# Fitting a minibinder to a 2Fe-2S ferredoxin-type protein

We start with a 64-residue minibinder that rests its second and third helices against a helix and the neighbouring loops of its target, a 2Fe-2S ferredoxin-type domain-containing protein from Thermoactinomycetaceae. All the structures and binding outcomes here are computed, not measured.

Here is the target, possibly one domain of the full protein: MPKVIVEEGGDTHQFEVEEGANLLLEATLRSVPVPFYCTTGRCGTCRVKVEDGEDHLNAIGELERYRLGDEETVSGMRLACQVYIYGDVKVRVPASS

And here is our starting design: SMEFKEYVEVVSEVAEEFGGLSEFIVKNFAKTAIAMGATKEEARETFREFMEEYSEYVKKRNNS

In silico complex, binder last:
Amino acid sequence: MPKVIVEEGGDTHQFEVEEGANLLLEATLRSVPVPFYCTTGRCGTCRVKVEDGEDHLNAIGELERYRLGDEETVSGMRLACQVYIYGDVKVRVPASS
Amino acid sequence: SMEFKEYVEVVSEVAEEFGGLSEFIVKNFAKTAIAMGATKEEARETFREFMEEYSEYVKKRNNS
């Protein structure tokens, strides 16, 4: 089962998921506080940075790429509500400002 | 703050309609709604949409 590591606010959260699981919804089920507002990828609030295992995720879609923009996309940023997990991955919730 | 508490109450009411959700998630959503400039009623309806999606996701996991 894919192992997921989520770093948030100095805390590390770790859990295992079925292949094809949604990152935001699995984190929510486990009370891991990934930020969100909508689930459609339109609001851009569920940003996470992929620090390891990017090749284990679904390919970034055009809506997601559009919402993030080129710089964030290249740096490994994803919208958690659009992320589906097929292998081990580590993400970090950016500090809010 | 009193505003934050009011948002948490509205969001919590929706969460309870669907069987509850952790206090951390509810508070996190309330903070985000305030930052987005949503009214309490907009936050309520947006969270209801999320809870419908989330509830359906959990249901599918339990049935597969």

On binder helix 2, I25 lies against target T28, S31 and F36, while binder F29, T32, A33 and M36 gather around target Y37. From helix 3, T46 hydrogen-bonds to that same tyrosine, and F50 and Y54 cover target L25 and T28. Farther along, binder Y57 and R61 both reach target E26.

Each design is made from, and compared with, the best one so far, which we call the template. Changes are always to the binder.

## 1. Positions 22, 46 and 57

With S22->T + T46->Y + Y57->Q, the design is predicted to bind worse. All the original side chains make hydrogen bonds: S22 to target S31, T46 to target Y37, and Y57 to target E26 and the backbone of N22. The variant cannot be placed reliably, so we cannot tell which bonds survive. We keep the template.

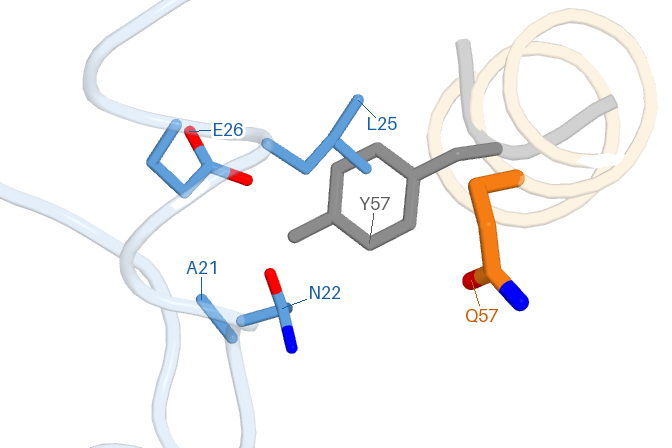
Y57->Q, with the old side chain in gray, the new one in orange, and target A21, N22, L25 and E26 in blue. These views use one predicted model apiece and draw its polar contacts as dashes; the text counts only contacts that most of the models share.

## 2. Position 29

On its own, F29->I ranks lower. Phenylalanine touches target F36 and Y37, whereas isoleucine reaches only F36. New contacts elsewhere, including binder A38 with target Y37, do not compensate. A flat ring probably spans this aromatic pair better than a short, branched chain, and F29 stays.

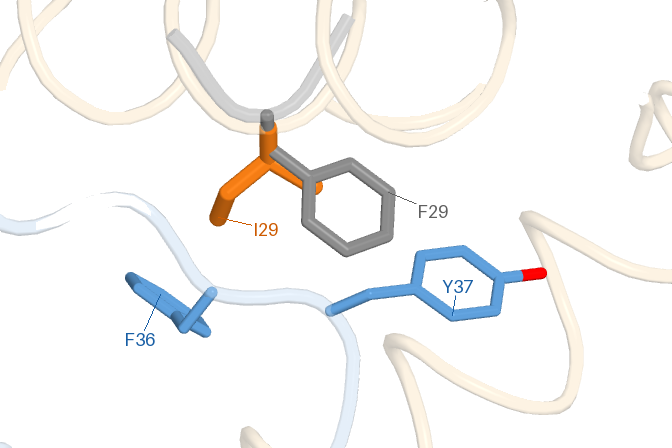
F29->I beside target F36 and Y37.

## 3. Position 57

Next, Y57->F is predicted to be tolerated, ranking about the same. Removing the hydroxyl costs the hydrogen bonds to target N22 and E26, but the ring stays against target L25 and E26 and now meets L29. Nonpolar contact may offset the polar loss. The template is unchanged.

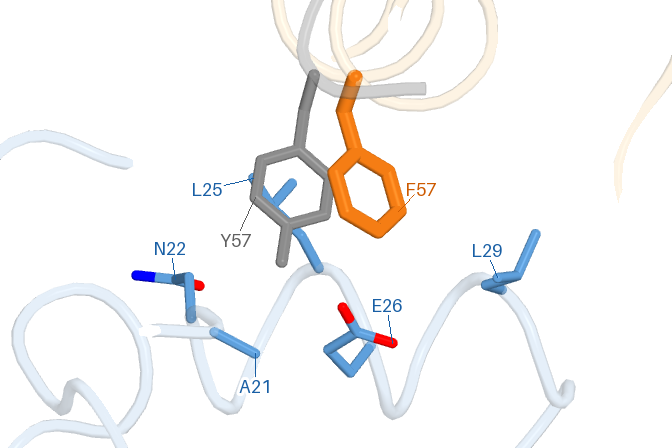
Y57->F among target N22, L25, E26 and L29.

## 4. Positions 28, 46 and 61

For N28->Y + T46->I + R61->Y, predicted affinity is far lower. In the template, N28 only grazes target P33 to P35. Isoleucine lacks the hydroxyl that T46 offers target Y37, and tyrosine cannot replace the salt bridge from R61 to target E26. Those are plausible costs, but we have no dependable structure to check them against.

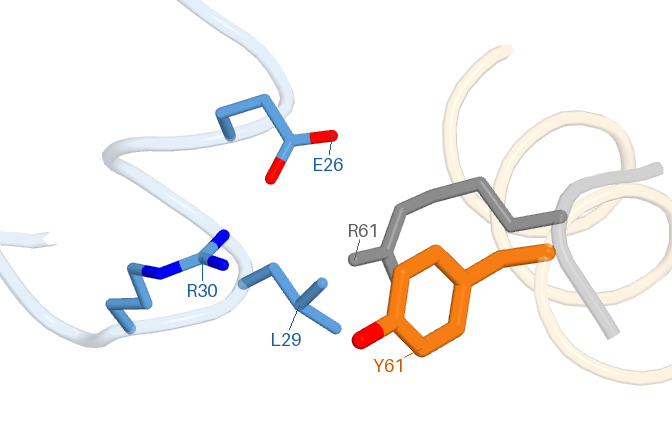
R61->Y near target E26, L29 and R30.

## 5. Positions 25, 29, 57 and 61

The combination I25->M + F29->Y + Y57->F + R61->K is predicted to bind better. Flexible M25 gives up target F36 and reaches V32 and P33. Y29 keeps its aromatic neighbours and adds a hydrogen bond to the backbone of target Y37. Nearby, unchanged binder N28 settles against target P33 and bonds to the V34 backbone.

On helix 3, F57 again trades hydrogen bonds for contact with target L29, and K61 preserves the salt bridge to target E26. A closer fit along the target loop may explain the gain, though no single change can take the credit. This becomes our template.

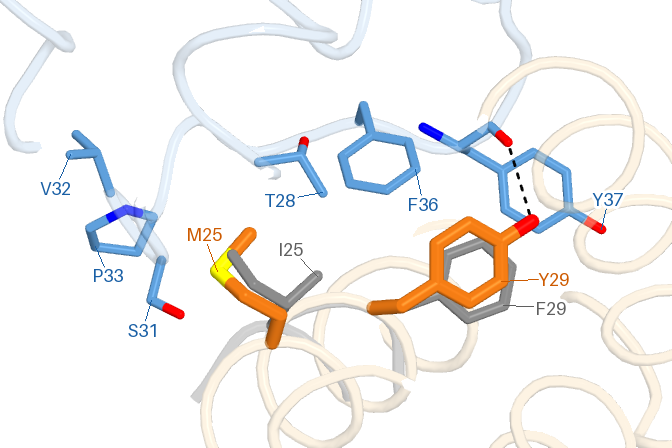
I25->M + F29->Y against target T28, S31, V32, P33, F36 and Y37.

## 6. Positions 28, 32, 42 and 46

Now N28->M + T32->Y + E42->G + T46->W ranks far lower, with no trustworthy binding geometry. Methionine lacks the amide that links N28 to target V34. Large rings replace T32, beside target F36 and T45, and T46, beside target Y37 and C38, and may crowd them. Glycine may also loosen helix 3 where its backbone bonds to target Y37.

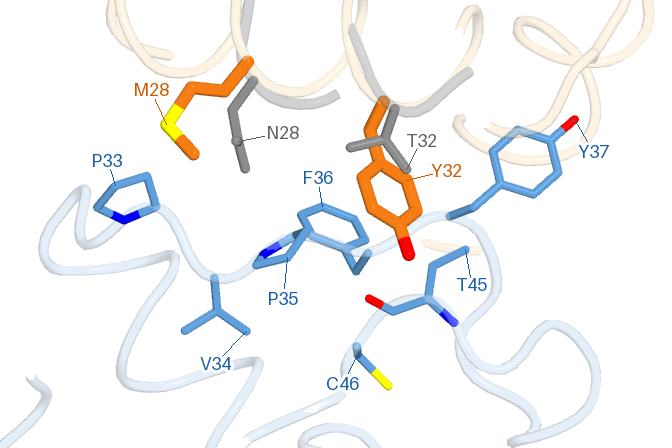
T32->Y + N28->M, laid onto the earlier design's pose, near target P33 to Y37, T45 and C46.

## 7. Positions 38, 46 and 50

Together, A38->M + T46->N + F50->I are predicted to be severely damaging. In the template, A38 and T46 touch target Y37, and F50 bridges target T28, F36 and T39. Altering the tyrosine's surroundings while removing that ring could disrupt the centre of the interface, although the new arrangement is too uncertain to read.

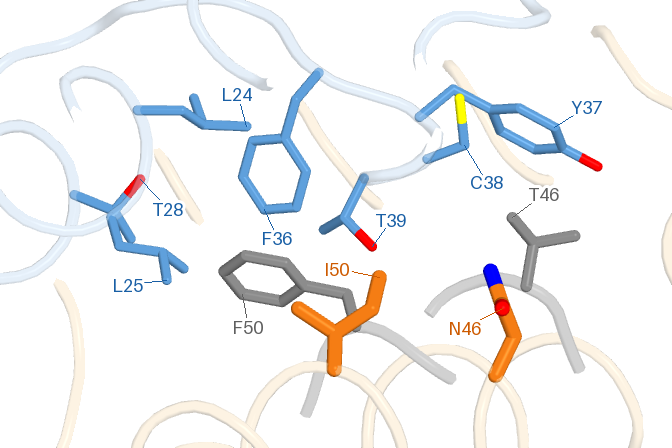
F50->I + T46->N with target L25, T28 and F36 to T39.

## 8. Position 57

Restoring tyrosine with F57->Y lowers predicted affinity. The hydrogen bonds to target N22 and E26 return, and the ring's contact with target L29 goes. Remember that these two residues ranked alike in design 3. The preference seems to depend on the surrounding binder sequence, and here we keep phenylalanine.

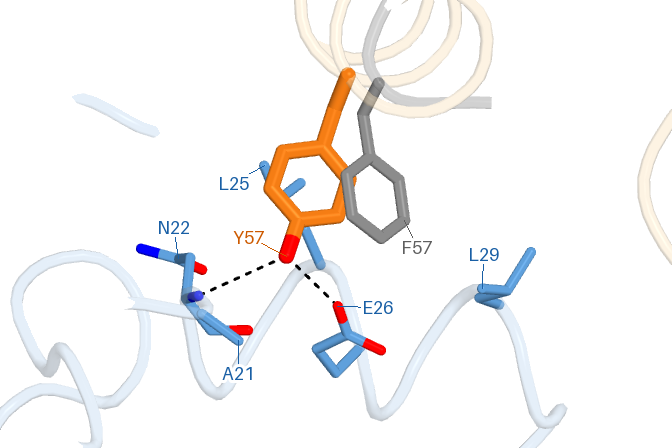
F57->Y beside target N22, L25, E26 and L29.

## 9. Positions 28, 46 and 57

The design with N28->I + T46->Q + F57->M is predicted to bind much worse. Isoleucine cannot reproduce the side-chain hydrogen bond to target V34, glutamine is longer than the threonine beside target Y37, and methionine removes the ring over target L25 and L29. Any of these might matter, since the binder finds no convincing position.

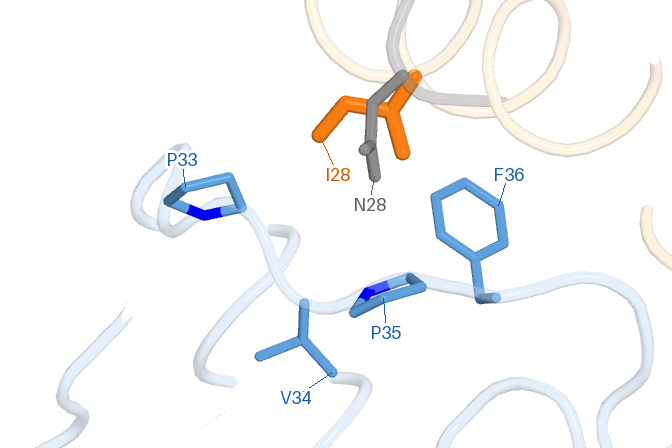
N28->I next to target P33, V34, P35 and F36.

## 10. Positions 10, 11 and 26

Taken together, V10->L + V11->L + V26->I are predicted to be advantageous. Positions 10 and 11 are in helix 1 and position 26 is in helix 2, and none touches the target consistently, before or after. So the contacts do not explain this result. Slightly larger side chains might improve the binder's own packing. We carry all three forward.

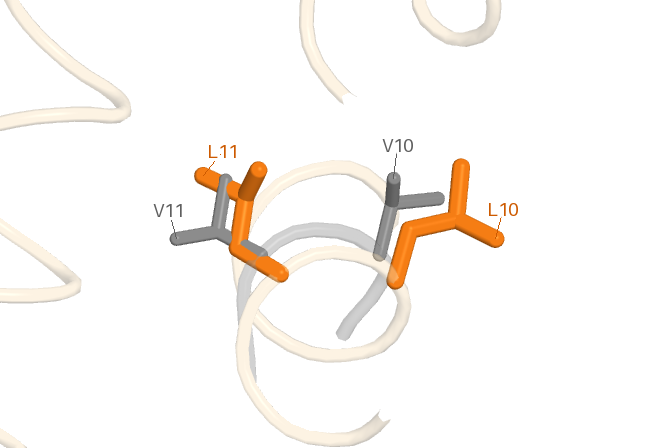
V10->L + V11->L, with no target residue close enough to be drawn.

## 11. Position 57

The single change F57->I is predicted to destabilize the complex greatly. Phenylalanine lies across target L25, E26 and L29, while isoleucine retains only L25. Being hydrophobic is apparently not enough here: the side chain also seems to need the reach to cover successive turns of the target helix.

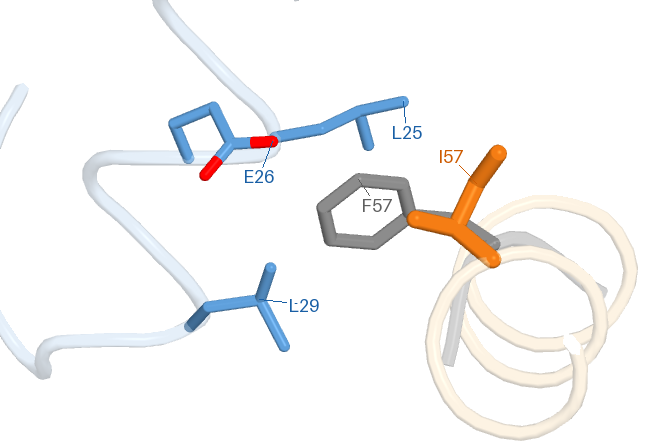
F57->I against target L25, E26 and L29.

## 12. Positions 28, 50, 57 and 61

With N28->Y + F50->W + F57->Q + K61->R, the design ranks far lower. Y28 moves its hydrogen bond from the backbone of target V34 to that of P33, and binder M25 loses target V32 and P33. W50 keeps the same partners, and R61 keeps the salt bridge. Q57 reaches only target L25, echoing the isoleucine we just saw, though we cannot separate its effect from the others.

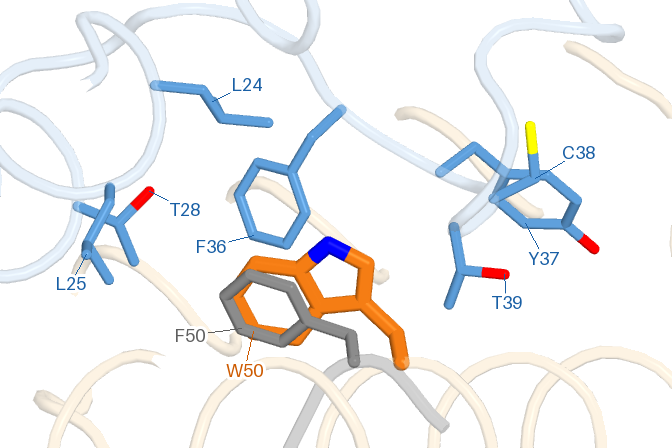
F50->W among target L25, T28 and F36 to T39.

## 13. Positions 28, 29 and 32

Predicted affinity is much lower for N28->W + Y29->V + T32->L, and how this variant would sit is unclear. It replaces the side chains that bond to the backbone of target V34 and Y37, and adds bulk beside target F36 and T45. Losing the ring at binder position 29 may contribute, as design 2 suggests.

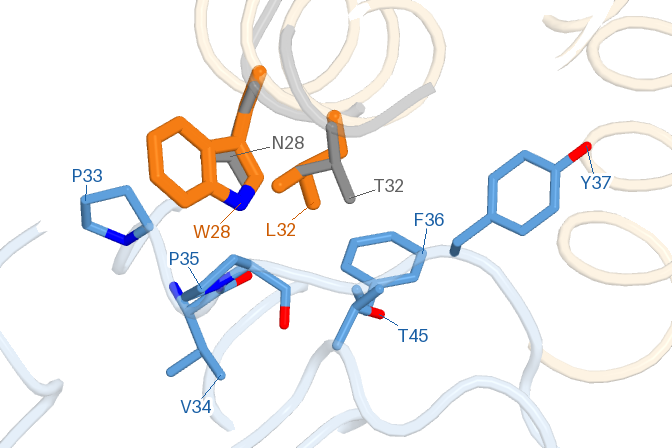
N28->W + T32->L, laid onto the earlier design's pose, beside target P33 to Y37 and T45.

## 14. Position 57

We meet F57->Y again, now on the template from design 10, and it is predicted to bind worse. Tyrosine hydrogen-bonds to target E26 but loses target L29. As in design 8, the added polar contact does not appear to repay that loss, so F57 stays.

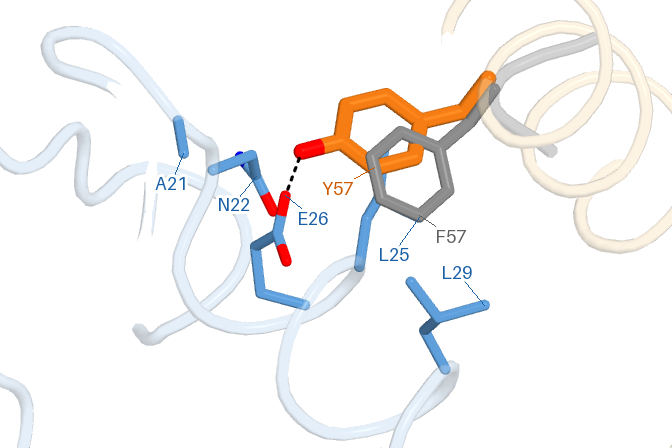
F57->Y near target N22, L25, E26 and L29.

## 15. Positions 24, 28, 29 and 35

The set F24->E + N28->H + Y29->R + A35->E is predicted to be highly damaging. F24 rests on target S31 and P33, whereas E24 only brushes S31. Yet H28 bonds to the backbone of target P33 and V34, R29 keeps the tyrosine's partners, and E35 makes no lasting contact.

Elsewhere, binder T32 loses target F36, and binder E42 loses its bond to target Y37. New charges beside a largely nonpolar loop may be costly, even when plenty of contacts remain.

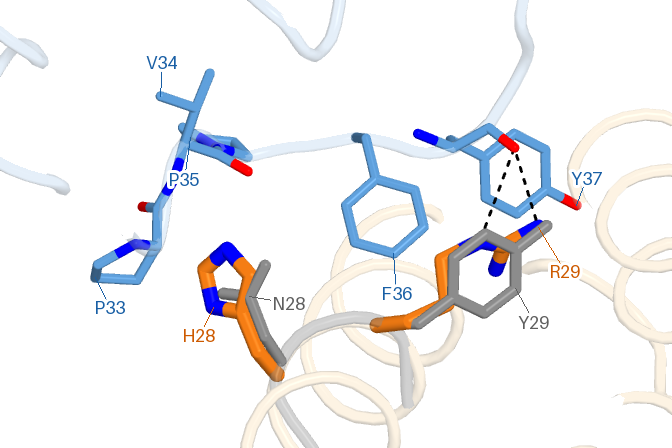
N28->H + Y29->R along target P33 to Y37.

## 16. Position 24

By itself, F24->I is predicted to stabilize the complex. Both side chains touch target S31 and P33, so the contacts offer no clear reason. Perhaps the more compact isoleucine fits more comfortably against the proline while staying nonpolar. It joins the template.

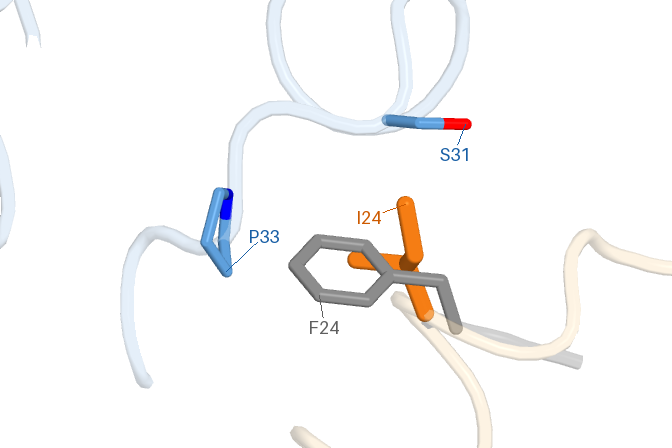
F24->I beside target S31 and P33.

## 17. Positions 28, 36 and 50

The design carrying N28->V + M36->I + F50->E ranks far lower and yields no reliable placement. Valine removes the amide that bonds to target V34, and isoleucine shortens the reach toward target Y37 and T45. Glutamate puts a charge where a ring met target T28, F36 and T39. Each could contribute, and we keep the template.

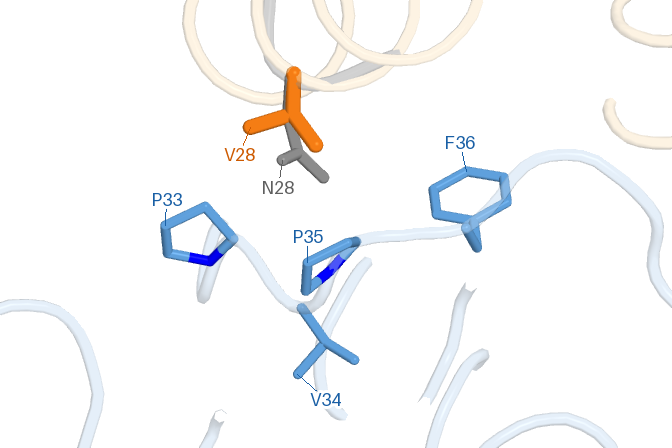
N28->V, laid onto the earlier design's pose, near target P33 to F36.

## What the predictions favor

Design 16 is the best overall, and it is predicted to bind far better than the start, with a confidently modelled interface. It carries V10->L + V11->L + F24->I + I25->M + V26->I + F29->Y + Y57->F + R61->K.

Here is its sequence: SMEFKEYVELLSEVAEEFGGLSEIMIKNYAKTAIAMGATKEEARETFREFMEEYSEFVKKKNNS

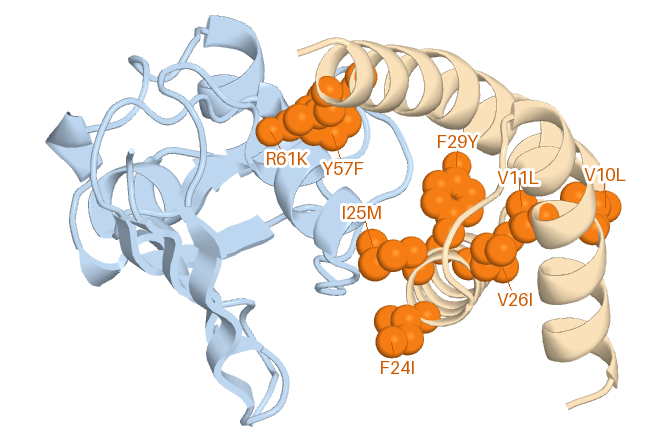
The whole final complex, with the target in pale blue, the binder in pale orange, and side chains that differ from the start as orange spheres.

So what does this target want? Along its loop from S31 to Y37, the predictions favor nonpolar cover combined with hydrogen bonds to the backbone. The binder supplies compact I24, flexible M25, the amide of N28 and an aromatic ring at 29, with tyrosine adding a backbone bond. Around target F36 and Y37, the favored designs keep small threonines at binder positions 32 and 46, together with M36 and F50. Every design that replaces binder N28, T46 or F50 ranks lower, although always with other changes alongside.

Against the target helix, the predictions favor binder Y54 and F57 covering target L25 and L29, with a positive side chain at binder position 61 facing target E26. Slightly larger aliphatic residues at binder positions 10, 11 and 26 are favored as a group.

The clearest thing to avoid is trading the ring at binder position 29 or 57 for a short, branched side chain. More tentatively, the predictions also disfavor extra bulk at binder positions 32 and 46, and new charges against the target's nonpolar surfaces.